Side-chain swaps in a nanobody against a Sigma-70-like protein

The surface covered by this nanobody lay almost entirely on the helices of a Sigma-70-like protein from Dinghuibacter. It mixed aliphatic and aromatic side chains with charged ones. Every structure and outcome described here came from computational prediction, and no binding was measured in an experiment.

The target, which may be one domain of the full protein, had this sequence: MHAIDLEPCVPGEIAADLDLIKRLQRKDLLAYRELIERYYSFVYMMALTLHRDETVADQYVLELFTHAWNHASGMTARGSLRSYFFKLIYAKYQRYVSMLPTIKEMV

The starting nanobody had this sequence: QVQLVESGGGLVQPGGSLRLSCAASRSLSRGYELGWYRQAPGKERESVASHFLGVTIAYADSVKGRFTISRDNAKNTVYLQMNSLKPEDTAVYYCTTRNFRTRRESWGQGTQVTVSS

Folding the sequences together gives this model.
Amino acid sequence: MHAIDLEPCVPGEIAADLDLIKRLQRKDLLAYRELIERYYSFVYMMALTLHRDETVADQYVLELFTHAWNHASGMTARGSLRSYFFKLIYAKYQRYVSMLPTIKEMV
Amino acid sequence: QVQLVESGGGLVQPGGSLRLSCAASRSLSRGYELGWYRQAPGKERESVASHFLGVTIAYADSVKGRFTISRDNAKNTVYLQMNSLKPEDTAVYYCTTRNFRTRRESWGQGTQVTVSS
């Protein structure tokens, strides 16, 4: 598990994530814009891969970045923001999957 | 790339209200910042309000508490509600977008707002 986190990072990338986290925790609006600029494509493309639906992918983007803004206090100063968004994507997808048993019963 | 069309400008008395609308030719949730700028005669354009992914990013100090930016995703439309208008708010108002991946900006043609008694 943690062996994946040992992969070499670009020297400035970890520092940039830590800076963003601290600024988001202080409600710095420019940090929010920077967060979106750096992670929008990751969230959108992951959601599009999971759902094959551009409208749903747009909803992921809106929900997840709004969540990051409102709950920045829960971000760890030691974690990567890519991992943070991956966990949010997975949690939202798991909730979706848990509702599919009703659909299966109808078909 | 994105086409923007503003509407809702006009002549209004001081203390009055107007609601500007900006219709976009496509969805803006795909990495676009939304904004309103204004330019008064003989002055440089200035940012009025910015909205990004459900969060208002900034208002100009001169409009805080009086102007509200909002959006209707179903209609691909951005609004600027302007209350307690002052003669100093007289300007051409432009709806803008910026694609944060390509840095390309799109601007509407502008709509005139005139605040005069």

Residues are numbered sequentially along each chain, with no antibody numbering scheme. At the start, the binder's CDR2 residues F52, L53 and V55 lay against a largely hydrophobic patch that included target Y32, I36, V61, F65 and W69. In CDR3, F100 rested on target I36, E37 and Y40, and R98 paired with target E37. In CDR1, E33 formed a salt bridge with target R33, while S29 and R30 reached target Y40, Y44, E54 and D58. Every swap was made in the binder, and each design was compared with the parent sequence, meaning the best one up to that point.

The first design, L53→P, was predicted to be tolerated, ranking about level with the parent sequence. Leucine had packed against target I36, V61 and F65, with its backbone hydrogen-bonded to target Y32 and T66. Proline kept only the bond to Y32, and the contacts do not explain why the losses cost so little. The parent sequence stayed unchanged.

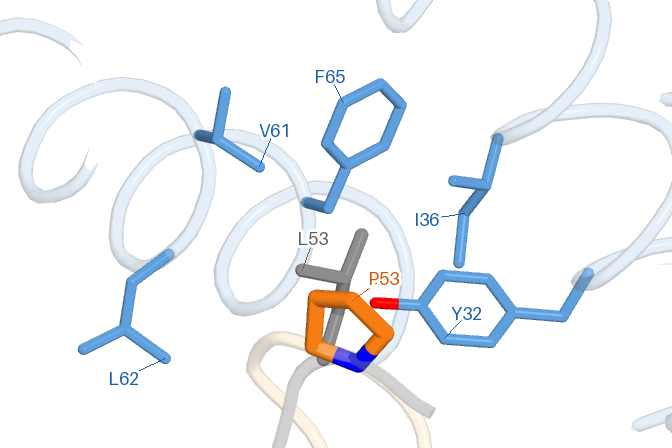
L53→P is shown near target Y32, I36, V61, L62 and F65, with the old side chain gray, the new one orange and target residues blue. These views use one predicted model apiece and draw its polar contacts as dashes; the description keeps to bonds found in a majority of the models.

S29→F + E33→D + F100→R ranked worse and was dropped. The model could not place this nanobody with confidence, so only the old contacts can guide an explanation. Aspartate may have been too short to reach target R33 as glutamate had, and arginine put a charge where a ring had covered target I36 and Y40. Position 29, beside target D58, also became much bulkier. Any of these could have contributed.

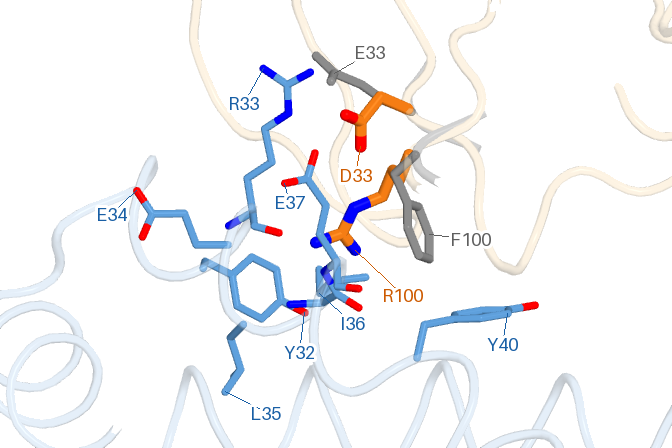
F100→R and E33→D are laid onto the earlier pose, near target R33, I36, E37 and Y40.

The calculation also disfavored F52→S + L53→D + V55→P, which gave no reliable pose and was set aside. The original CDR2 side chains had together covered target Y32, R33, I36, V61, F65 and W69. A small polar residue, a carboxylate and a proline probably made a poor match for that mostly nonpolar surface.

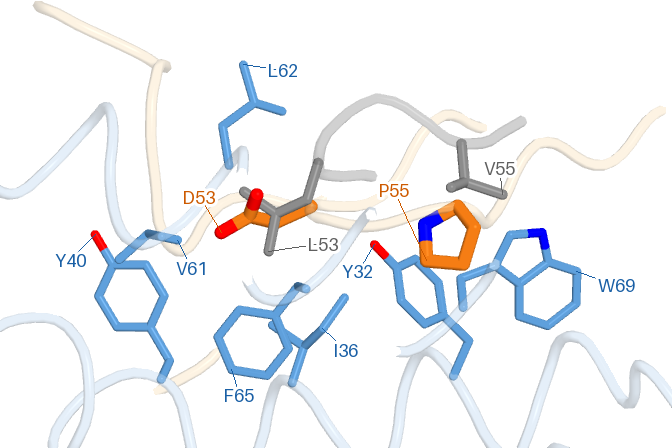
L53→D and V55→P are laid onto the earlier pose, near target Y32, I36, V61, F65 and W69.

With R98→Y, the modelled interaction got much stronger. Arginine had formed a salt bridge with target E37, but it also sat close to the positive charge of target R33. Tyrosine packed against E37 with no such repulsion. The nanobody shifted: binder E33 now packed on target R33, framework Y37 hydrogen-bonded to it, and binder R30 paired with target D58, while binder V55 left target Y32 and W69. Removing the like charge plausibly let the binder settle around the target's arginine, so a salt bridge should be judged together with its neighbors. This design became the parent sequence.

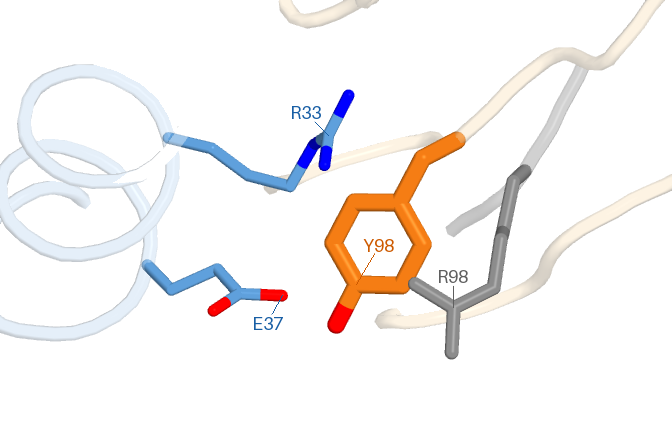
R98→Y is shown beside target R33 and E37.

L53→F was favored by the calculation. Phenylalanine kept leucine's contacts with target I36, V61 and F65 and extended them to target Y40 and L62. Binder R101 also came to rest on target Y44, although the R30 salt bridge to target D58 and some packing by binder Y37 and F52 were lost. The larger ring probably filled this hydrophobic hollow more completely. F53 joined Y98 in the parent sequence.

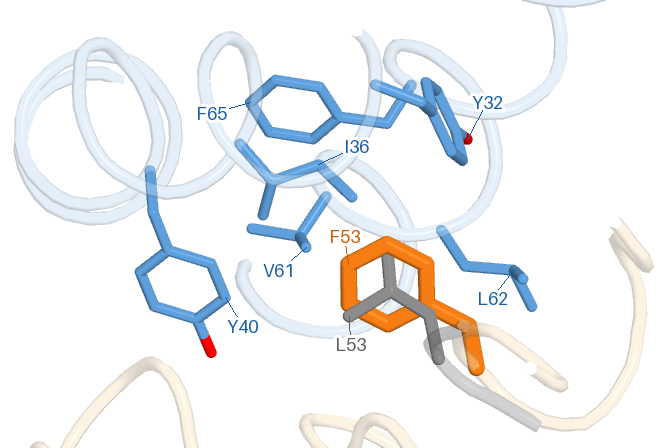
L53→F is shown among target I36, Y40, V61, L62 and F65.

F52→D was predicted to be very damaging and was discarded. The phenylalanine had lain across target Y32, R33 and I36, and with aspartate the model found no dependable arrangement of the two proteins. An acid beside an arginine can look attractive, but this site seems to have needed the nonpolar face of the ring.

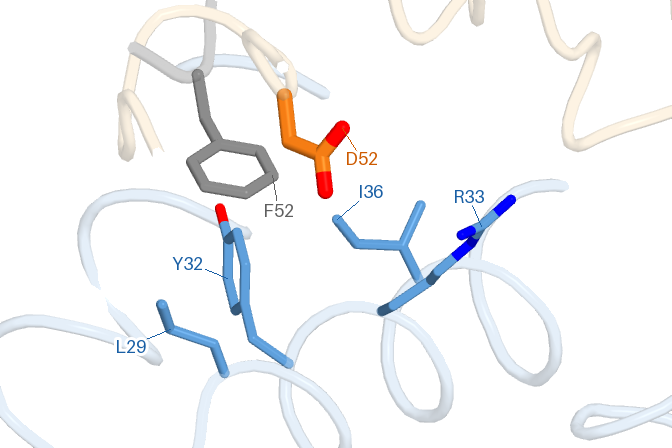
F52→D is shown with target L29, Y32, R33 and I36.

For R30→F + F52→R + Y59→F, the modelled interface deteriorated sharply. F30 gained packing on target D58 and L62, where arginine had only grazed the surface, and F59 made no lasting contact. R52 hydrogen-bonded to the backbone of target L29, but it gave up target I36 and brought a positive charge next to target R33. The pose moved, and the hydrogen bonds from binder Y37, S47 and S50 to target R33 disappeared. Repulsion is a plausible cause, although the swaps were not tested separately. None was kept.

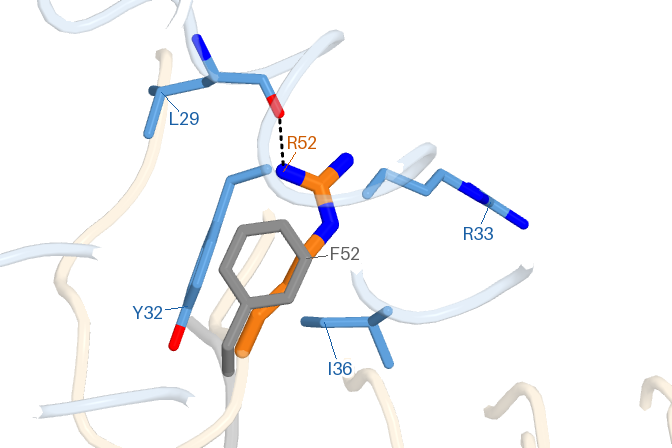
F52→R is shown with target L29, Y32, R33 and I36.

S50→E + F100→R + R101→L ranked far worse than the parent sequence, which was retained. No trustworthy pose emerged. The swaps replaced a serine hydrogen-bonded to target R33, a ring spanning target R33, I36, E37 and Y40, and an arginine lying on target Y40 and Y44. This was another unfavorable design containing R100, but again that swap had company and cannot take the blame alone.

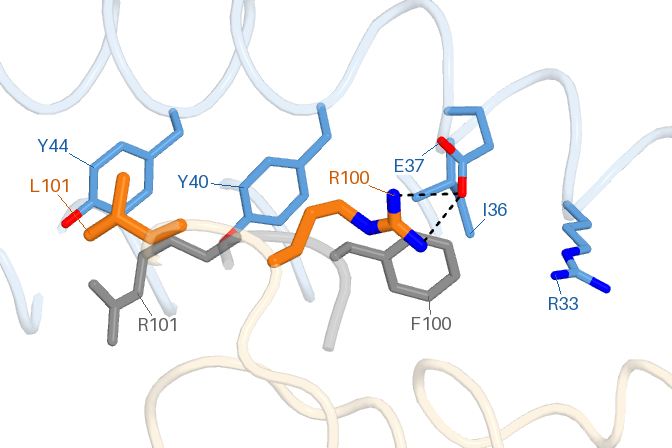
F100→R and R101→L are shown near target R33, I36, E37, Y40 and Y44.

The calculation strongly disfavored S50→H + F52→H + Y59→R, and it too was dropped without a convincing pose. Histidine may have been too bulky for the serine's place beside target L29 and R33, and too polar to stand in for F52 over target Y32 and I36. The swap at 59 also added positive charge on that side of the interface.

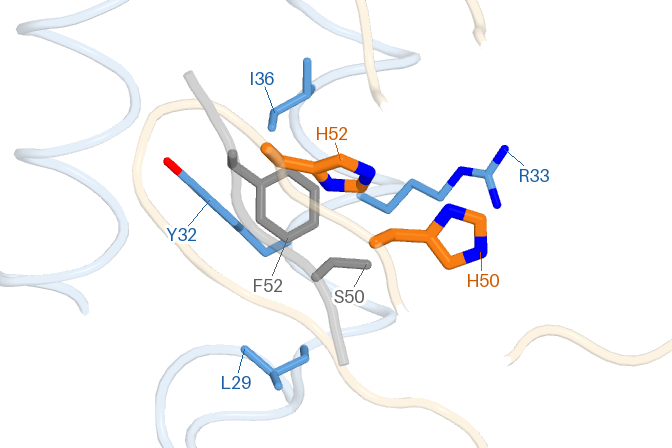
F52→H and S50→H are shown near target L29, Y32, R33 and I36.

Y59→M made the modelled interaction much weaker. The tyrosine had only brushed target L29, and methionine held no contact, so the direct contacts do not account for so large an effect. However, binder Y37, S47 and S50 all lost their hydrogen bonds to target R33. Y59 may have supported that part of the nanobody indirectly, and it stayed in the parent sequence.

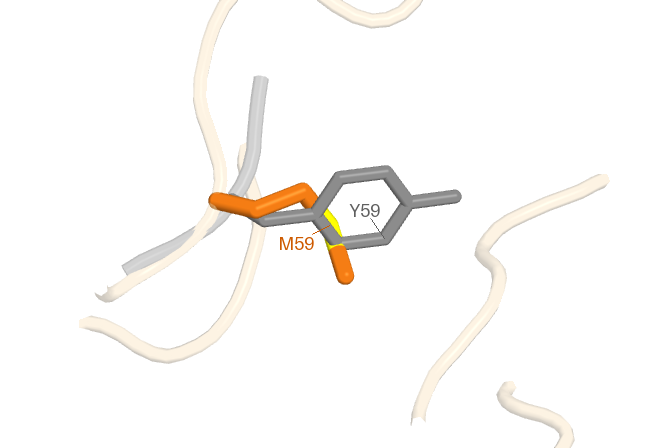
Y59→M is shown with the old binder laid onto the new pose, and no target residue is close enough to be drawn.

E33→G + F52→I + V55→W was predicted to be highly damaging and was not carried forward. Glycine removed the salt bridge and packing with target R33. Isoleucine touched target L29 and Y32 but no longer R33 or I36, and the hydrogen bonds from binder Y37, S47 and S50 went too. Tryptophan traded valine's contact with target L62 for packing and a hydrogen bond at target T66. That addition, and new packing by binder Y98 on target R33, apparently could not offset the losses.

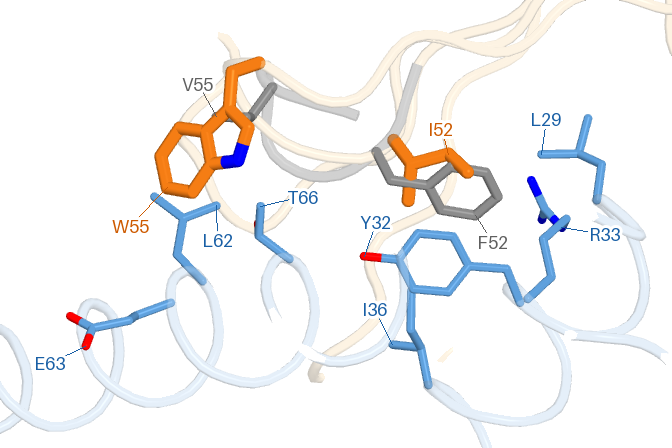
F52→I and V55→W are shown with target L29, Y32, R33, I36, L62 and T66.

S50→L + F53→M + T56→M ranked much worse, with the pose left uncertain, and was discarded. Leucine could not supply the serine's hydrogen bond to target R33. Flexible methionines replaced both the ring in the hydrophobic hollow and the compact threonine on target Y32 and W69. Shape and hydrogen bonding seem to have mattered here as well as nonpolar character.

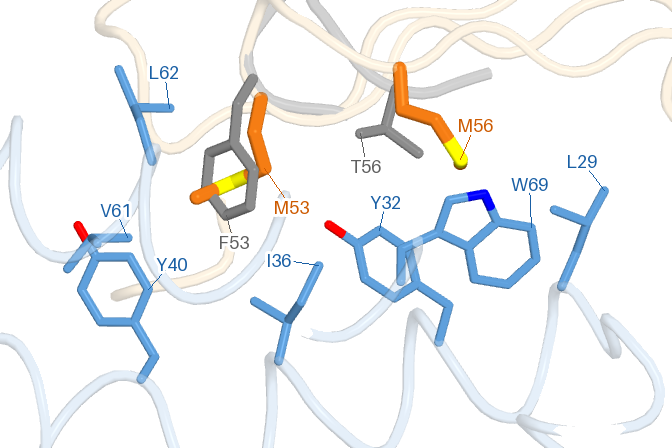
F53→M and T56→M are shown near target Y32, I36, Y40, V61, L62 and W69.

The modelled interface deteriorated greatly with F52→W, so phenylalanine stayed. Tryptophan still packed on target Y32 and I36 but lost target R33. That arginine also lost its packing with binder E33 and its hydrogen bonds to binder S47 and S50, though it gained a contact with binder Y98. The larger ring probably disturbed the close fit around it.

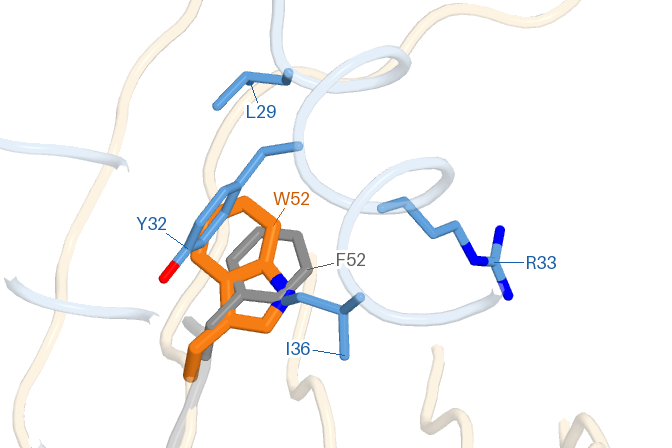
F52→W is shown with target L29, Y32, R33 and I36.

F52→W + Y98→K + F100→W was heavily disfavored by the calculation and was set aside. W100 kept the same partners as phenylalanine, whereas W52 made only a glancing contact with target Y32. K98 restored a salt bridge to target E37, along with the like charge near target R33. Binder E105 paired with that arginine, but binder S47 and S50 let go of it. Since W52 alone had already ranked far worse, this design says little about the other two swaps.

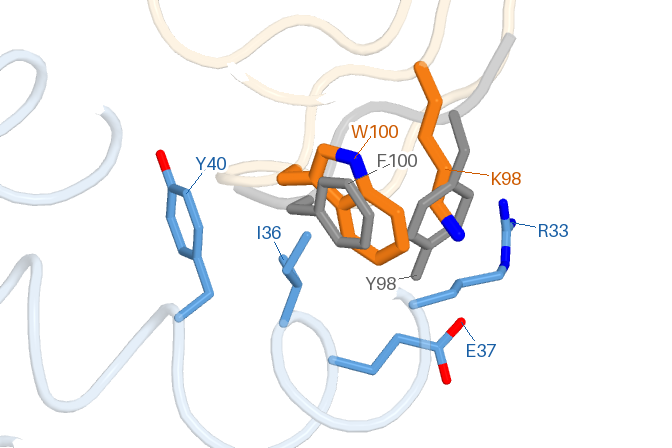
F100→W and Y98→K are shown with target R33, I36, E37 and Y40.

F52→L ranked far worse and was not kept. Leucine held on to target R33 and I36 but lost target Y32. The nanobody shifted, bringing binder V55 onto target Y32 and W69 and breaking the hydrogen bonds from binder Y37, S47 and S50 to target R33. Taken with aspartate and tryptophan, this suggests that position 52 needed both the size and the flat shape of phenylalanine.

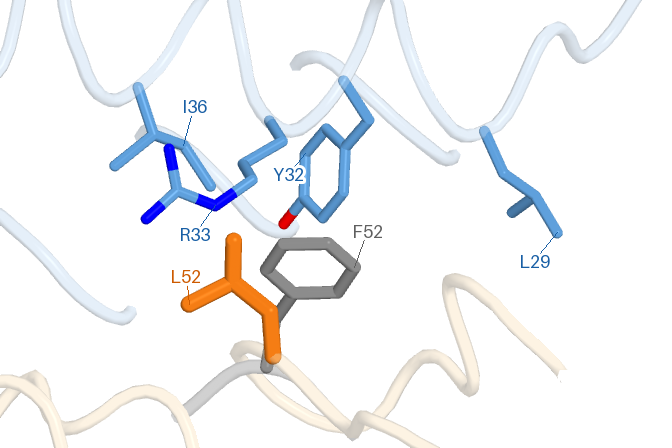
F52→L is shown with target L29, Y32, R33 and I36.

Y32→N + L34→V + R104→E was predicted to be advantageous. None of the original binder residues had a stable contact with the target, and among the replacements only N32 lightly touched it, at target Y40. The contacts therefore do not explain the gain. Loop conformation or overall charge may have played a part, and no single swap can be credited. All three entered the parent sequence.

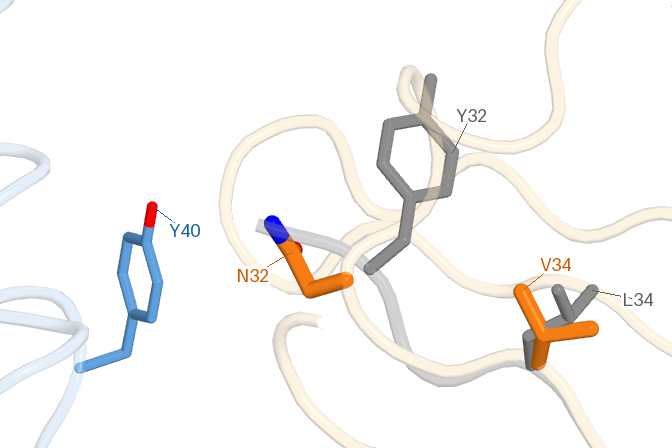
Y32→N and L34→V are shown with target Y40.

With N32→H + E33→K + Y59→S, the modelled interaction became far weaker. Lysine turned the salt bridge with target R33 into a meeting of like charges, while H32 and S59 made no persistent contact. The pose moved, drawing binder F53 and V55 toward target Y32 and costing the hydrogen bonds from binder Y37, S47 and S50 to target R33. Charge reversal is a likely contributor, but replacing Y59 alone had also broken those bonds. The parent sequence stood.

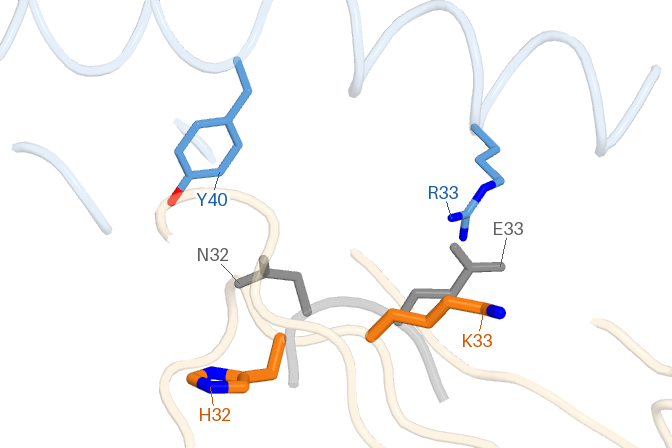
E33→K and N32→H are shown with target R33 and Y40.

The best design overall carried Y32→N + L34→V + L53→F + R98→Y + R104→E. It ranked far better than the starting nanobody, and its interface was predicted with confidence.

Its sequence was: QVQLVESGGGLVQPGGSLRLSCAASRSLSRGNEVGWYRQAPGKERESVASHFFGVTIAYADSVKGRFTISRDNAKNTVYLQMNSLKPEDTAVYYCTTYNFRTREESWGQGTQVTVSS

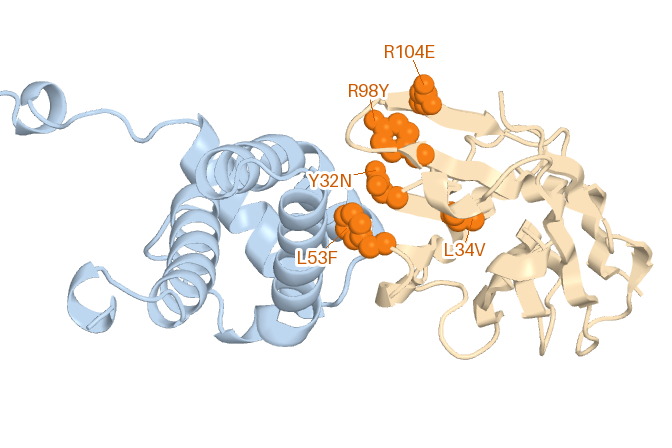
The whole final complex is shown with the target pale blue, the binder pale orange and the side chains that differ from the start as orange spheres.

The predictions favored a binder that surrounded target R33 with complementary groups: an acid at binder position 33, hydrogen-bonding hydroxyls at Y37, S47 and S50, and rings at F52 and F100. Position 52, which also covered target Y32 and I36, favored phenylalanine over every alternative tried. Position 53 preferred phenylalanine to leucine against target I36, V61, L62 and F65, and position 98 preferred neutral tyrosine to arginine beside target E37. Around this core, compact V55, T56 and A58 covered target L29, Y32, L62, T66 and W69. Positive binder residues sat at the edges, with R101 on target Y40 and Y44, R103 paired with target E37, and K64 bonded to the backbone of target K27.

By these calculations, the changes to avoid were adding positive charge near target R33, altering the size or polarity of F52, and replacing Y59 despite its slight direct contact. Whenever the hydrogen bonds from binder S47 and S50 to target R33 were lost, the design ranked far worse, whatever contacts it had gained elsewhere.